Biochemist: The target is a DUF1652 domain-containing protein from Pseudomonas: MELCRNVESAFLPLRCACRIPDGRFMTIQILAEGSDNVELTVVGIDIGNLGDAQRINQLVSDICFDYELARDGDDTSPTGYSPNLLHR

The starting binder is a nanobody: QVQLVESGGGLVQAGGSLRLSCAASERTSSIGTMGWFRQAPGKEREFVAAISWNIDRTDYADSVKGRFTISRDNNKNTISLQMNSLKPEDTAVYYCAAVRRVFPTTRPEEYDHWGQGTQVTVSS

Predicted starting complex, target first:
């Protein structure tokens, strides 16, 4: 619960739903702007790799960068989103 | 450092099949894409196929669609390439590659880790 809340918070302003249905592998569902529609479901995230805020921030940054490029169709400049990374 | 090891290459007659495997010594991060590139003598390295570990996405070069199938085994950090209906023009060194991206990319310069390659030779 706390881990998913931290991940969801770090994604803001990009909204997502984070869950760990089997207690080991996290699923992150990124929501479309202005709706509750799921735009991307990311699976297979081993929570053993998320033991501190730096690792959570790196995960969030990697996914946001990829998502921004895919959404904009422009892979030369990641613009638009700046995730709300956790402080350490 | 991640090490990628290819296996399964060899000599086969046209119309035959081969299955390549690539094992990663560890996952590079929680997210990633792995794939196959190939390079024939005198040609640039070209994209063959890639698979994401995090989303339901596979990409294939047009020249191999319908003949090649990429798959993954998350428990073994392994991807495989089933190559059917092989043609002499499929002859090349096949390289396994990995990148910390959710979405596959066809650009070899964007991949961070590479195997040493395995030779596939398709005779007429």
């Amino acid at each position: 619960m706390e881990l998913c809340r931290n991940v969801e918070s770090a994604f803001l302003p990009l909204r997502c739903a984070c869950r760990i249905p089997d207690g080991r592998f996290m699923t992150i569902q990124i929501l479309a702007e202005g709706s509750d529609n799921v735009e991307l479901t990311v699976v297979g995230i081993d929570i053993g790799n998320l033991g501190d805020a730096q690792r959570i921030n790196q995960l969030v940054s990697d996914i946001c960068f990829d998502y921004e490029l895919a959404r904009d169709g422009d892979d030369t400049s990641p613009t638009g989103y700046s995730p709300n990374l956790l402080h350490r | 450092q991640v090490q990628l090891v290819e296996s399964g290459g060899g000599l086969v007659q046209a119309g035959g099949s081969l299955r390549l495997s690539c094992a990663a010594s560890e996952r590079t991060s929680s997210i990633g894409t792995m794939g196959w590139f190939r390079q024939a003598p005198g040609k640039e390295r070209e994209f063959v196929a890639a698979i994401s570990w995090n989303i339901d996405r596979t990409d294939y070069a047009d020249s191999v669609k319908g003949r090649f199938t990429i798959s993954r085994d998350n428990n073994k950090n392994t991807i495989s390439l089933q190559m059917n209906s092989l043609k002499p023009e499929d002859t090349a060194v096949y390289y396994c590659a990995a990148v910390r991206r959710v979405f596959p990319t066809t650009r070899p310069e964007e991949y961070d880790h590479w195997g040493q390659g395995t030779q596939v030779t398709v005779s007429s």

All structures and binding effects discussed here are predicted, not measured.

Numbering each chain sequentially, the binder's Arg100, in CDR3, lies against the target's Asp62 and forms a salt bridge with it. Is the Arg100Leu variant a stronger or weaker binder than the starting design?

Structural biologist: Weaker, by prediction. Leucine makes no lasting target contact, and the binder's Ile31 loses touch with the target's Ile63. The likely cost is removing the positive charge that pairs with Asp62.

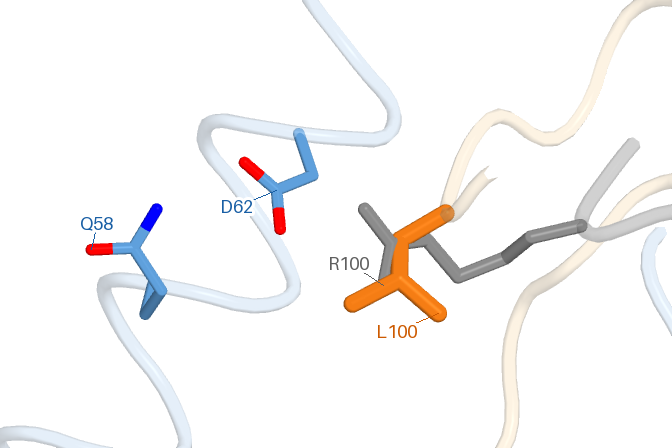
Arg100Leu, with the old side chain in gray, the new one in orange, and target residues Gln58 and Asp62 in blue. Only one of the repeated predictions is pictured each time, with dashes for its possible hydrogen bonds; the text goes by what most predictions agree on, which may be fewer bonds.

Biochemist: The binder's Ile31, in CDR1, rests against Asp62 and Ile63 on a target helix. How's binding affected by Ile31Asn?

Structural biologist: Very negatively, the prediction says. No reliable bound arrangement emerges, perhaps because a polar amide is a poor substitute for hydrocarbon beside the target's Ile63.

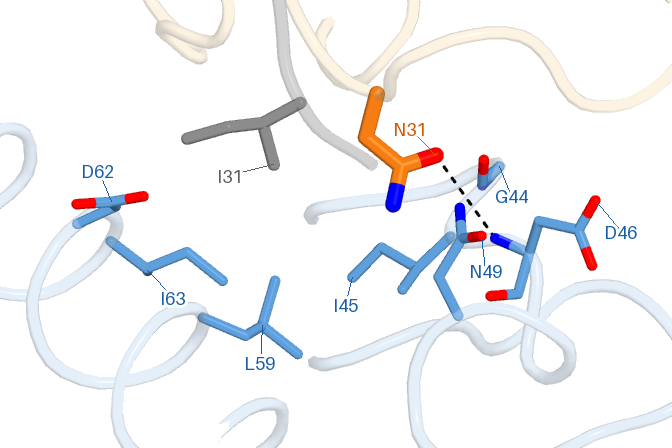
Ile31Asn, with target residues including Ile45, Asp62 and Ile63.

Biochemist: What happens to binding when that same isoleucine is replaced in the Ile31Arg variant?

Structural biologist: It's predicted to go down. Arg31 contacts the target's Ile45 instead, and the binder's Arg100 loses its salt bridge to the target's Asp62. A long, charged side chain may disturb that neighboring pair.

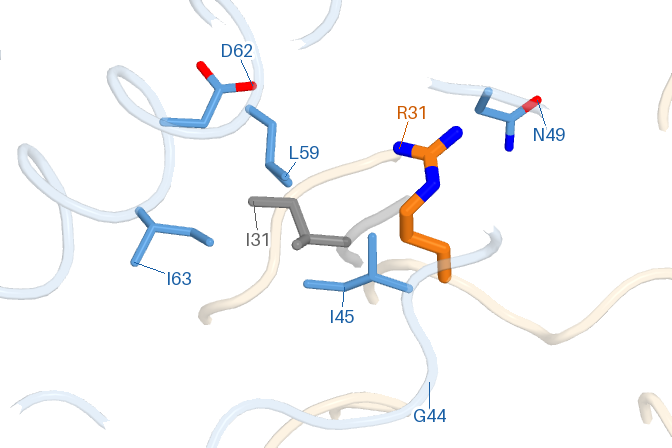
Ile31Arg, with target residues including Ile45, Asp62 and Ile63.

Biochemist: In CDR3, Val102 and Phe103 both hydrogen-bond through their backbones to the target's Asp66, and Phe103 also leans on the target's Leu40, Asp66 and Ala70. Which word fits binding for Val102Leu/Phe103Met: stronger or weaker?

Structural biologist: Stronger, as modelled, so this becomes the current lead. Both backbone bonds remain. Leu102 nestles against the target's Val42, Ile63 and Asp66, while Met103 keeps Asp66 and Ala70 but gives up Leu40. Leucine may fill the space between strand and helix better, though neither mutation can be credited alone.

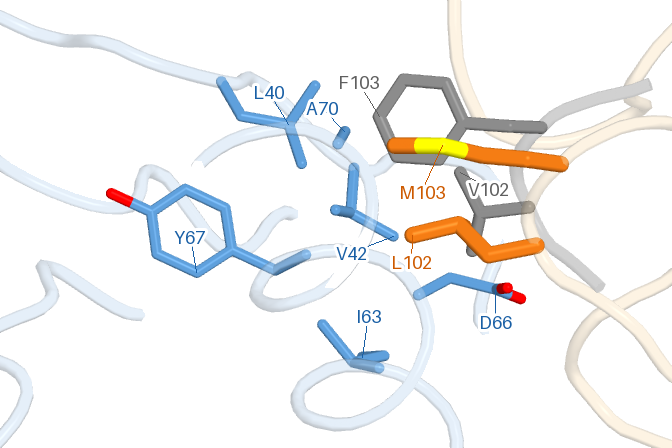
Val102Leu/Phe103Met, with target residues including Leu40, Val42, Ile63, Asp66 and Ala70.

Biochemist: Arg27 in CDR1 has no stable target contact. Asn54 in CDR2 hydrogen-bonds to the backbone of the target's Val43 through both its backbone and its side chain. Is Arg27Glu/Asn54Arg worth it?

Structural biologist: Probably not; binding is predicted to fall sharply, with no convincing complex. I suspect position 54, given its bonds to the target strand, but the pair doesn't separate the effects.

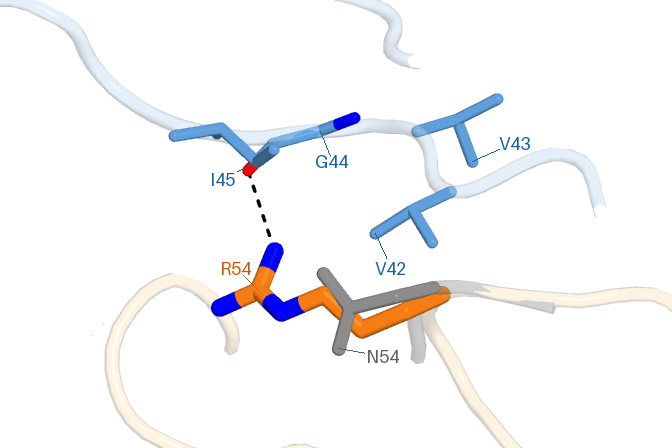
Asn54Arg, with target residues Val42, Val43, Gly44 and Ile45.

Biochemist: Judge Asn54Val, which changes only that partner of the target's Val43: does binding drop?

Structural biologist: Yes, predicted binding drops steeply, and the nanobody has no clear placement. Valine's side chain cannot hydrogen-bond, which probably undermines the strand pairing.

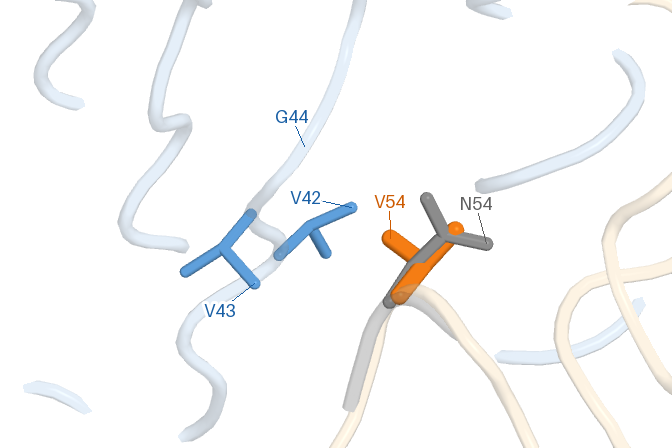
Asn54Val laid onto the earlier design's pose, with target residues Val42, Val43 and Gly44.

Biochemist: At the same site, is Asn54Ser a stronger or weaker binder than the current lead?

Structural biologist: Much weaker in the prediction, again without a dependable complex. Serine can hydrogen-bond, but may be too short to reach the target's backbone as asparagine does.

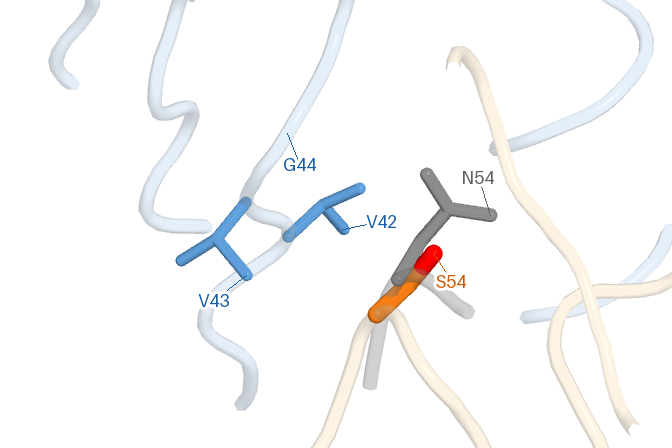
Asn54Ser, with target residues Val42, Val43 and Gly44.

Biochemist: The binder's Arg100 and Arg101 form salt bridges with the target's Asp62 and Asp66 respectively, and Arg101 also lies along its Phe65. How's binding affected by Arg100His/Arg101Leu?

Structural biologist: Negatively, with a large predicted loss and no trustworthy docking. Leucine is neutral and histidine mostly so, which presumably leaves the acidic helix without its countercharges.

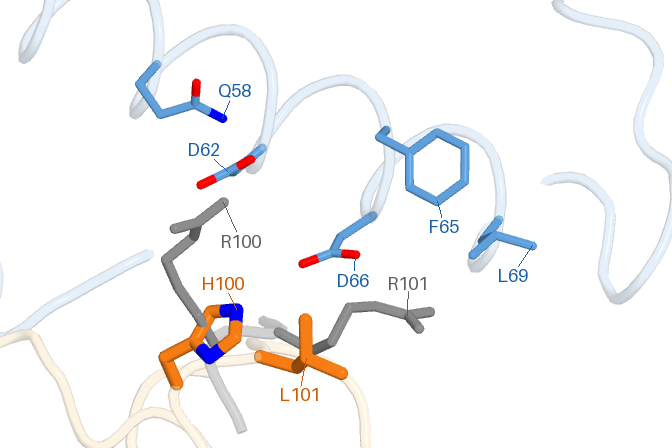
Arg100His/Arg101Leu, with target residues including Asp62, Phe65 and Asp66.

Biochemist: The binder's Leu102 touches the target's Val42, Ile63 and Asp66, with a backbone bond to that aspartate. What happens to binding in Leu102Pro?

Structural biologist: It's expected to go far down, and no binding mode is well supported. Proline lacks the backbone NH needed to donate that bond, and its ring may also distort the loop.

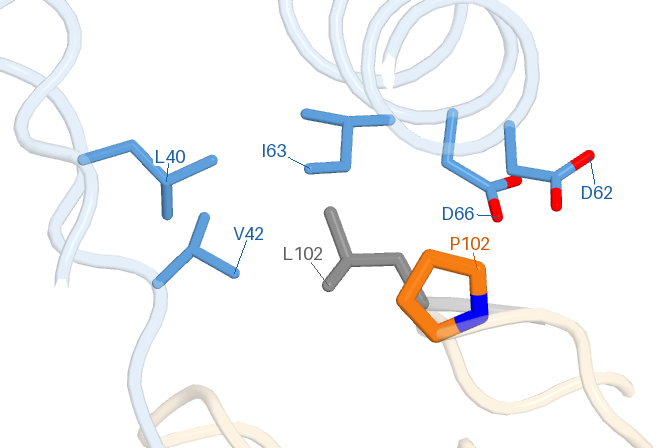
Leu102Pro laid onto the earlier design's pose, with target residues including Val42, Ile63 and Asp66.

Biochemist: Ser30 in CDR1 sits against the target's Ile45. Pick the word for Ser30Gly's binding: stronger or weaker?

Structural biologist: Stronger, by prediction, and the mutation joins the current lead. Gly30 only grazes the target's Gly44 and Leu59, while the binder's Arg100 gains contact with the target's Gln58. Glycine's own contacts hardly explain the gain; its flexibility may let the loop settle better.

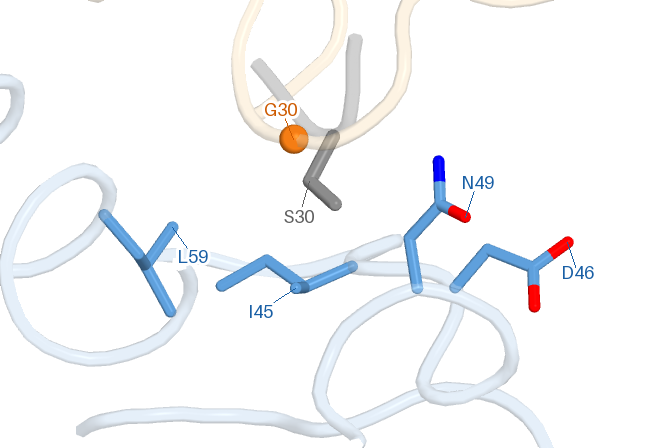
Ser30Gly, with target residues Ile45, Asp46, Asn49 and Leu59.

Biochemist: Back to the binder's Leu102, among the target's Val42, Ile63 and Asp66. Is Leu102Phe worth it?

Structural biologist: Probably not; a large fall in binding is predicted. Phe102 keeps the backbone bond and reaches the target's Leu40 and Tyr67, but leaves Val42. The binder's Ile55 loses the target's Leu40 and Val42, and its Arg100 loses the target's Gln58. The ring seems to crowd out existing packing.

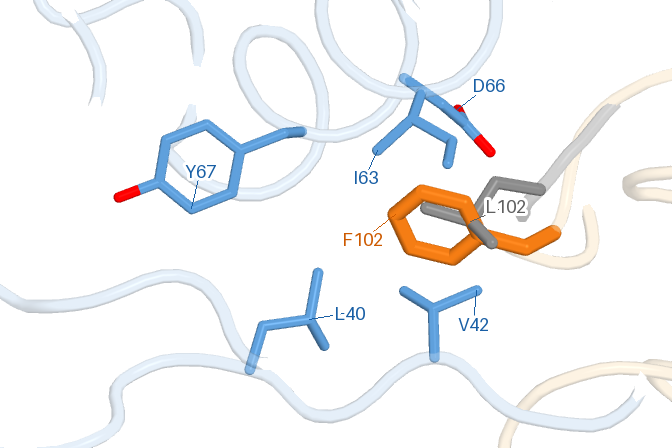
Leu102Phe, with target residues Leu40, Val42, Ile63, Asp66 and Tyr67.

Biochemist: Ser29 in CDR1 just brushes the target's Asn49. Judge Ser29Arg: does binding drop?

Structural biologist: Yes, computed binding drops heavily. Arg29 lands near the target's Arg55, so repulsion is a likely cause. The binder's Arg100 and Arg101 also lose packing against the target's Gln58, Asp62 and Phe65.

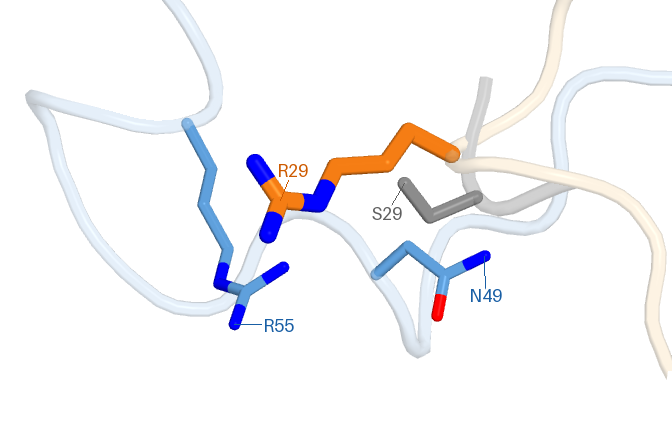
Ser29Arg, with target residues Asn49 and Arg55.

Biochemist: Asn54Leu replaces the binder's link to the target's Val43 backbone. Is it stronger or weaker than the current lead?

Structural biologist: Far weaker, as predicted here, with no settled orientation. Leucine is close to asparagine in size, suggesting that bulk cannot stand in for the amide's hydrogen bonding.

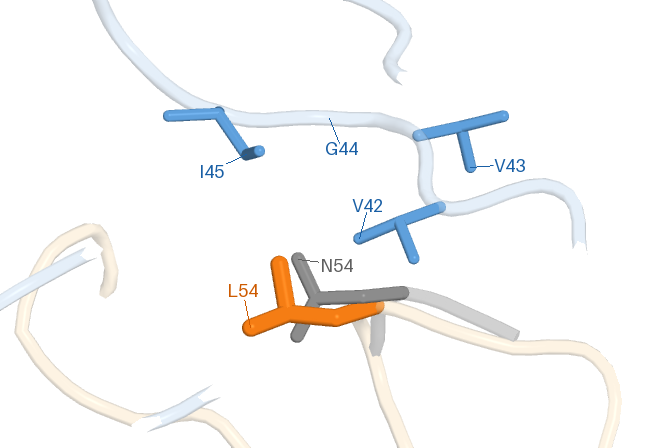
Asn54Leu laid onto the earlier design's pose, with target residues Val42, Val43, Gly44 and Ile45.

Biochemist: The binder's Ile31 still meets the target's Asp62 and Ile63. How's binding affected by Ile31Phe?

Structural biologist: Very negatively, in the model. The ring keeps those contacts and adds the target's Ile45 and Leu59. The binder's Ser29 gains a backbone bond to the target's Asn49, while its Arg100 loses the target's Gln58. These contacts don't explain so large a loss, though the ring may be too bulky.

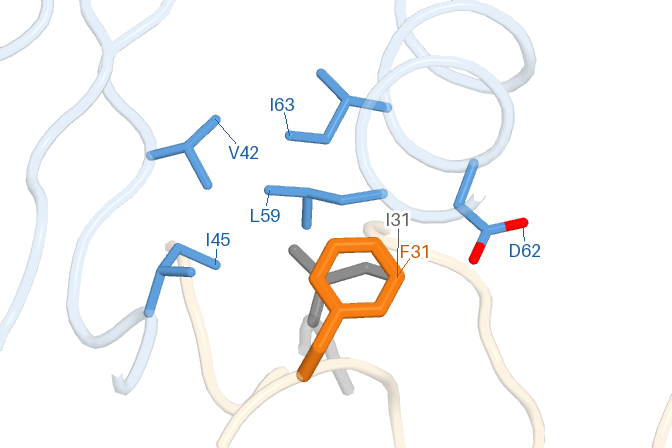
Ile31Phe, with target residues including Ile45, Leu59, Asp62 and Ile63.

Biochemist: What happens to binding in Asn54Asp, where the amide bonded to the target's Val43 becomes a carboxylate?

Structural biologist: It's predicted to plunge, leaving no credible complex. Aspartate has nearly the same shape but cannot donate a side-chain hydrogen bond. A precisely placed donor would account for all the substitutions seen here.

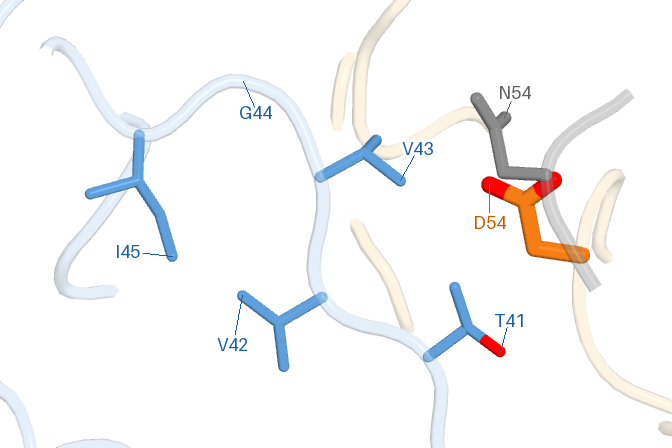
Asn54Asp, with target residues including Val42, Val43 and Gly44.

Biochemist: Back at the binder's Ser29, with its glancing contact to the target's Asn49, which word fits Ser29Phe: stronger or weaker?

Structural biologist: Much stronger, by prediction, making this the current lead. Phe29 lies against the target's Asn49, Leu50, Arg55, Gln58 and Leu59, and the binder's Ile31 picks up the target's Ile45. The ring probably buries a partly hydrophobic patch between loop and helix that serine leaves unused.

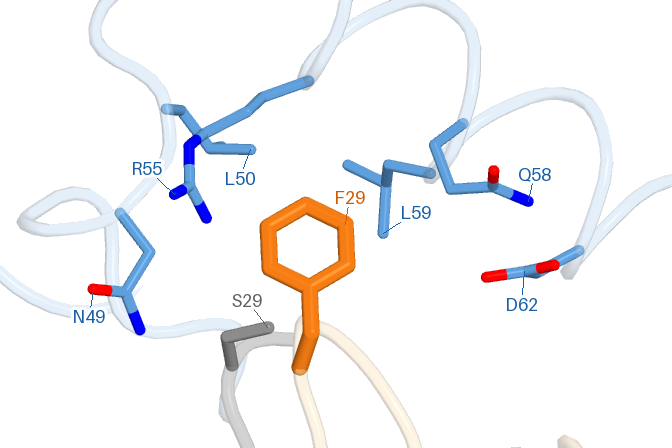
Ser29Phe, with target residues including Asn49, Leu50, Arg55, Gln58 and Leu59.

Biochemist: Phe29Ser/Asn54Ser changes both the ring on that patch and the amide bonded to the target's Val43. Worth it?

Structural biologist: Probably not; predicted binding falls a long way, and the docking is unresolved. Both mutations likely contribute, since one reverses a large gain and the other is damaging alone in an earlier lead.

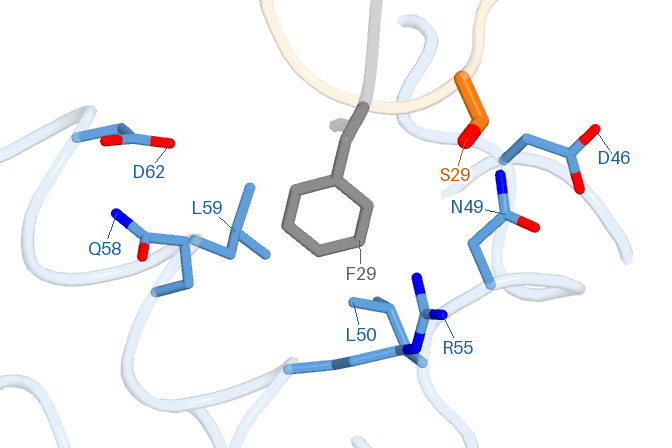
Phe29Ser laid onto the earlier design's pose, with target residues including Asn49, Leu50, Arg55 and Leu59.

Biochemist: Judge Phe29His/Arg101Leu, which replaces the same ring and the arginine contacting the target's Phe65 and Asp66: does binding drop?

Structural biologist: Yes, a severe drop is expected, with no reliable bound structure. Histidine may be too polar for the patch, and leucine cannot form the salt bridge, but their shares of the loss are unknown.

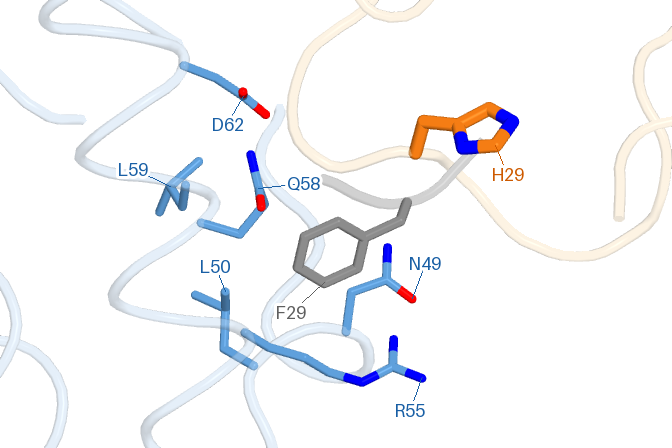
Phe29His, with target residues including Asn49, Leu50, Arg55 and Leu59.

Biochemist: The binder's Ile31 now touches the target's Ile45, Asp62 and Ile63. Is Ile31Tyr stronger or weaker than the current lead?

Structural biologist: Far weaker, as computed. Tyr31 adds contact with the target's Leu59 and hydrogen-bonds to its Asp66 and the backbone of Asp62. But the nanobody shifts: its Phe29 loses the target's Arg55 and Gln58, and its Ile55 loses the target's Leu40. Accommodating the ring apparently costs more than the new bonds return.

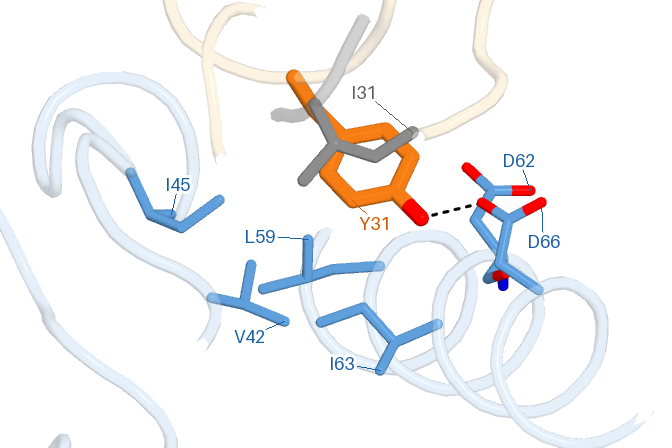
Ile31Tyr, with target residues including Ile45, Leu59, Asp62, Ile63 and Asp66.

Biochemist: Which design comes out best overall?

Structural biologist: The one carrying Ser29Phe/Ser30Gly/Val102Leu/Phe103Met, which has a confidently modelled interface and far better predicted binding than the start. Its sequence is: QVQLVESGGGLVQAGGSLRLSCAASERTFGIGTMGWFRQAPGKEREFVAAISWNIDRTDYADSVKGRFTISRDNNKNTISLQMNSLKPEDTAVYYCAAVRRLMPTTRPEEYDHWGQGTQVTVSS

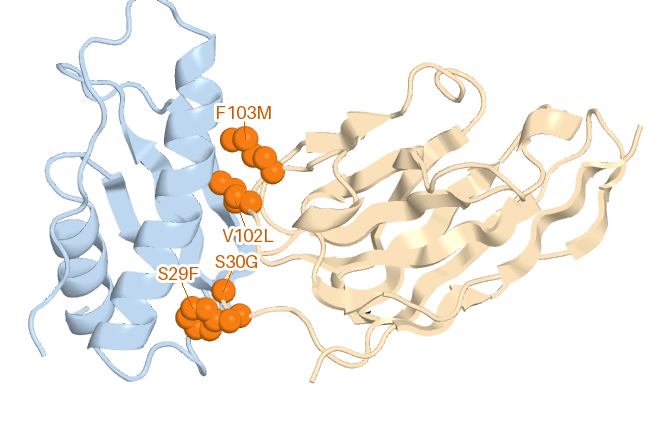
The whole final complex, with the target in pale blue, the binder in pale orange, and side chains that differ from the start as orange spheres.

Biochemist: So what does this target want from a binder?

Structural biologist: In CDR1, the predictions favor a nonpolar ring, Phe29, beside the target's Leu50 and Leu59, followed by a flexible Gly30 and a compact, hydrophobic Ile31. In CDR2, they favor Asn54 bonding to the target's Val43 backbone. The neighboring Ile55 covers the target's Leu40 and Val42, though no variant changes it.

In CDR3, they favor positive Arg100 and Arg101 opposite the target's Asp62 and Asp66, although Arg101 is never changed alone. Leu102 and Met103, favored as a pair, supply hydrophobic packing while their backbones bond to the target's Asp66.

They argue against replacing the binder's Asn54, removing those arginines, putting arginine at 29 or 31, asparagine at 31, or proline at 102. They also disfavor aromatic rings at 31 and 102, where new contacts come with lost packing elsewhere.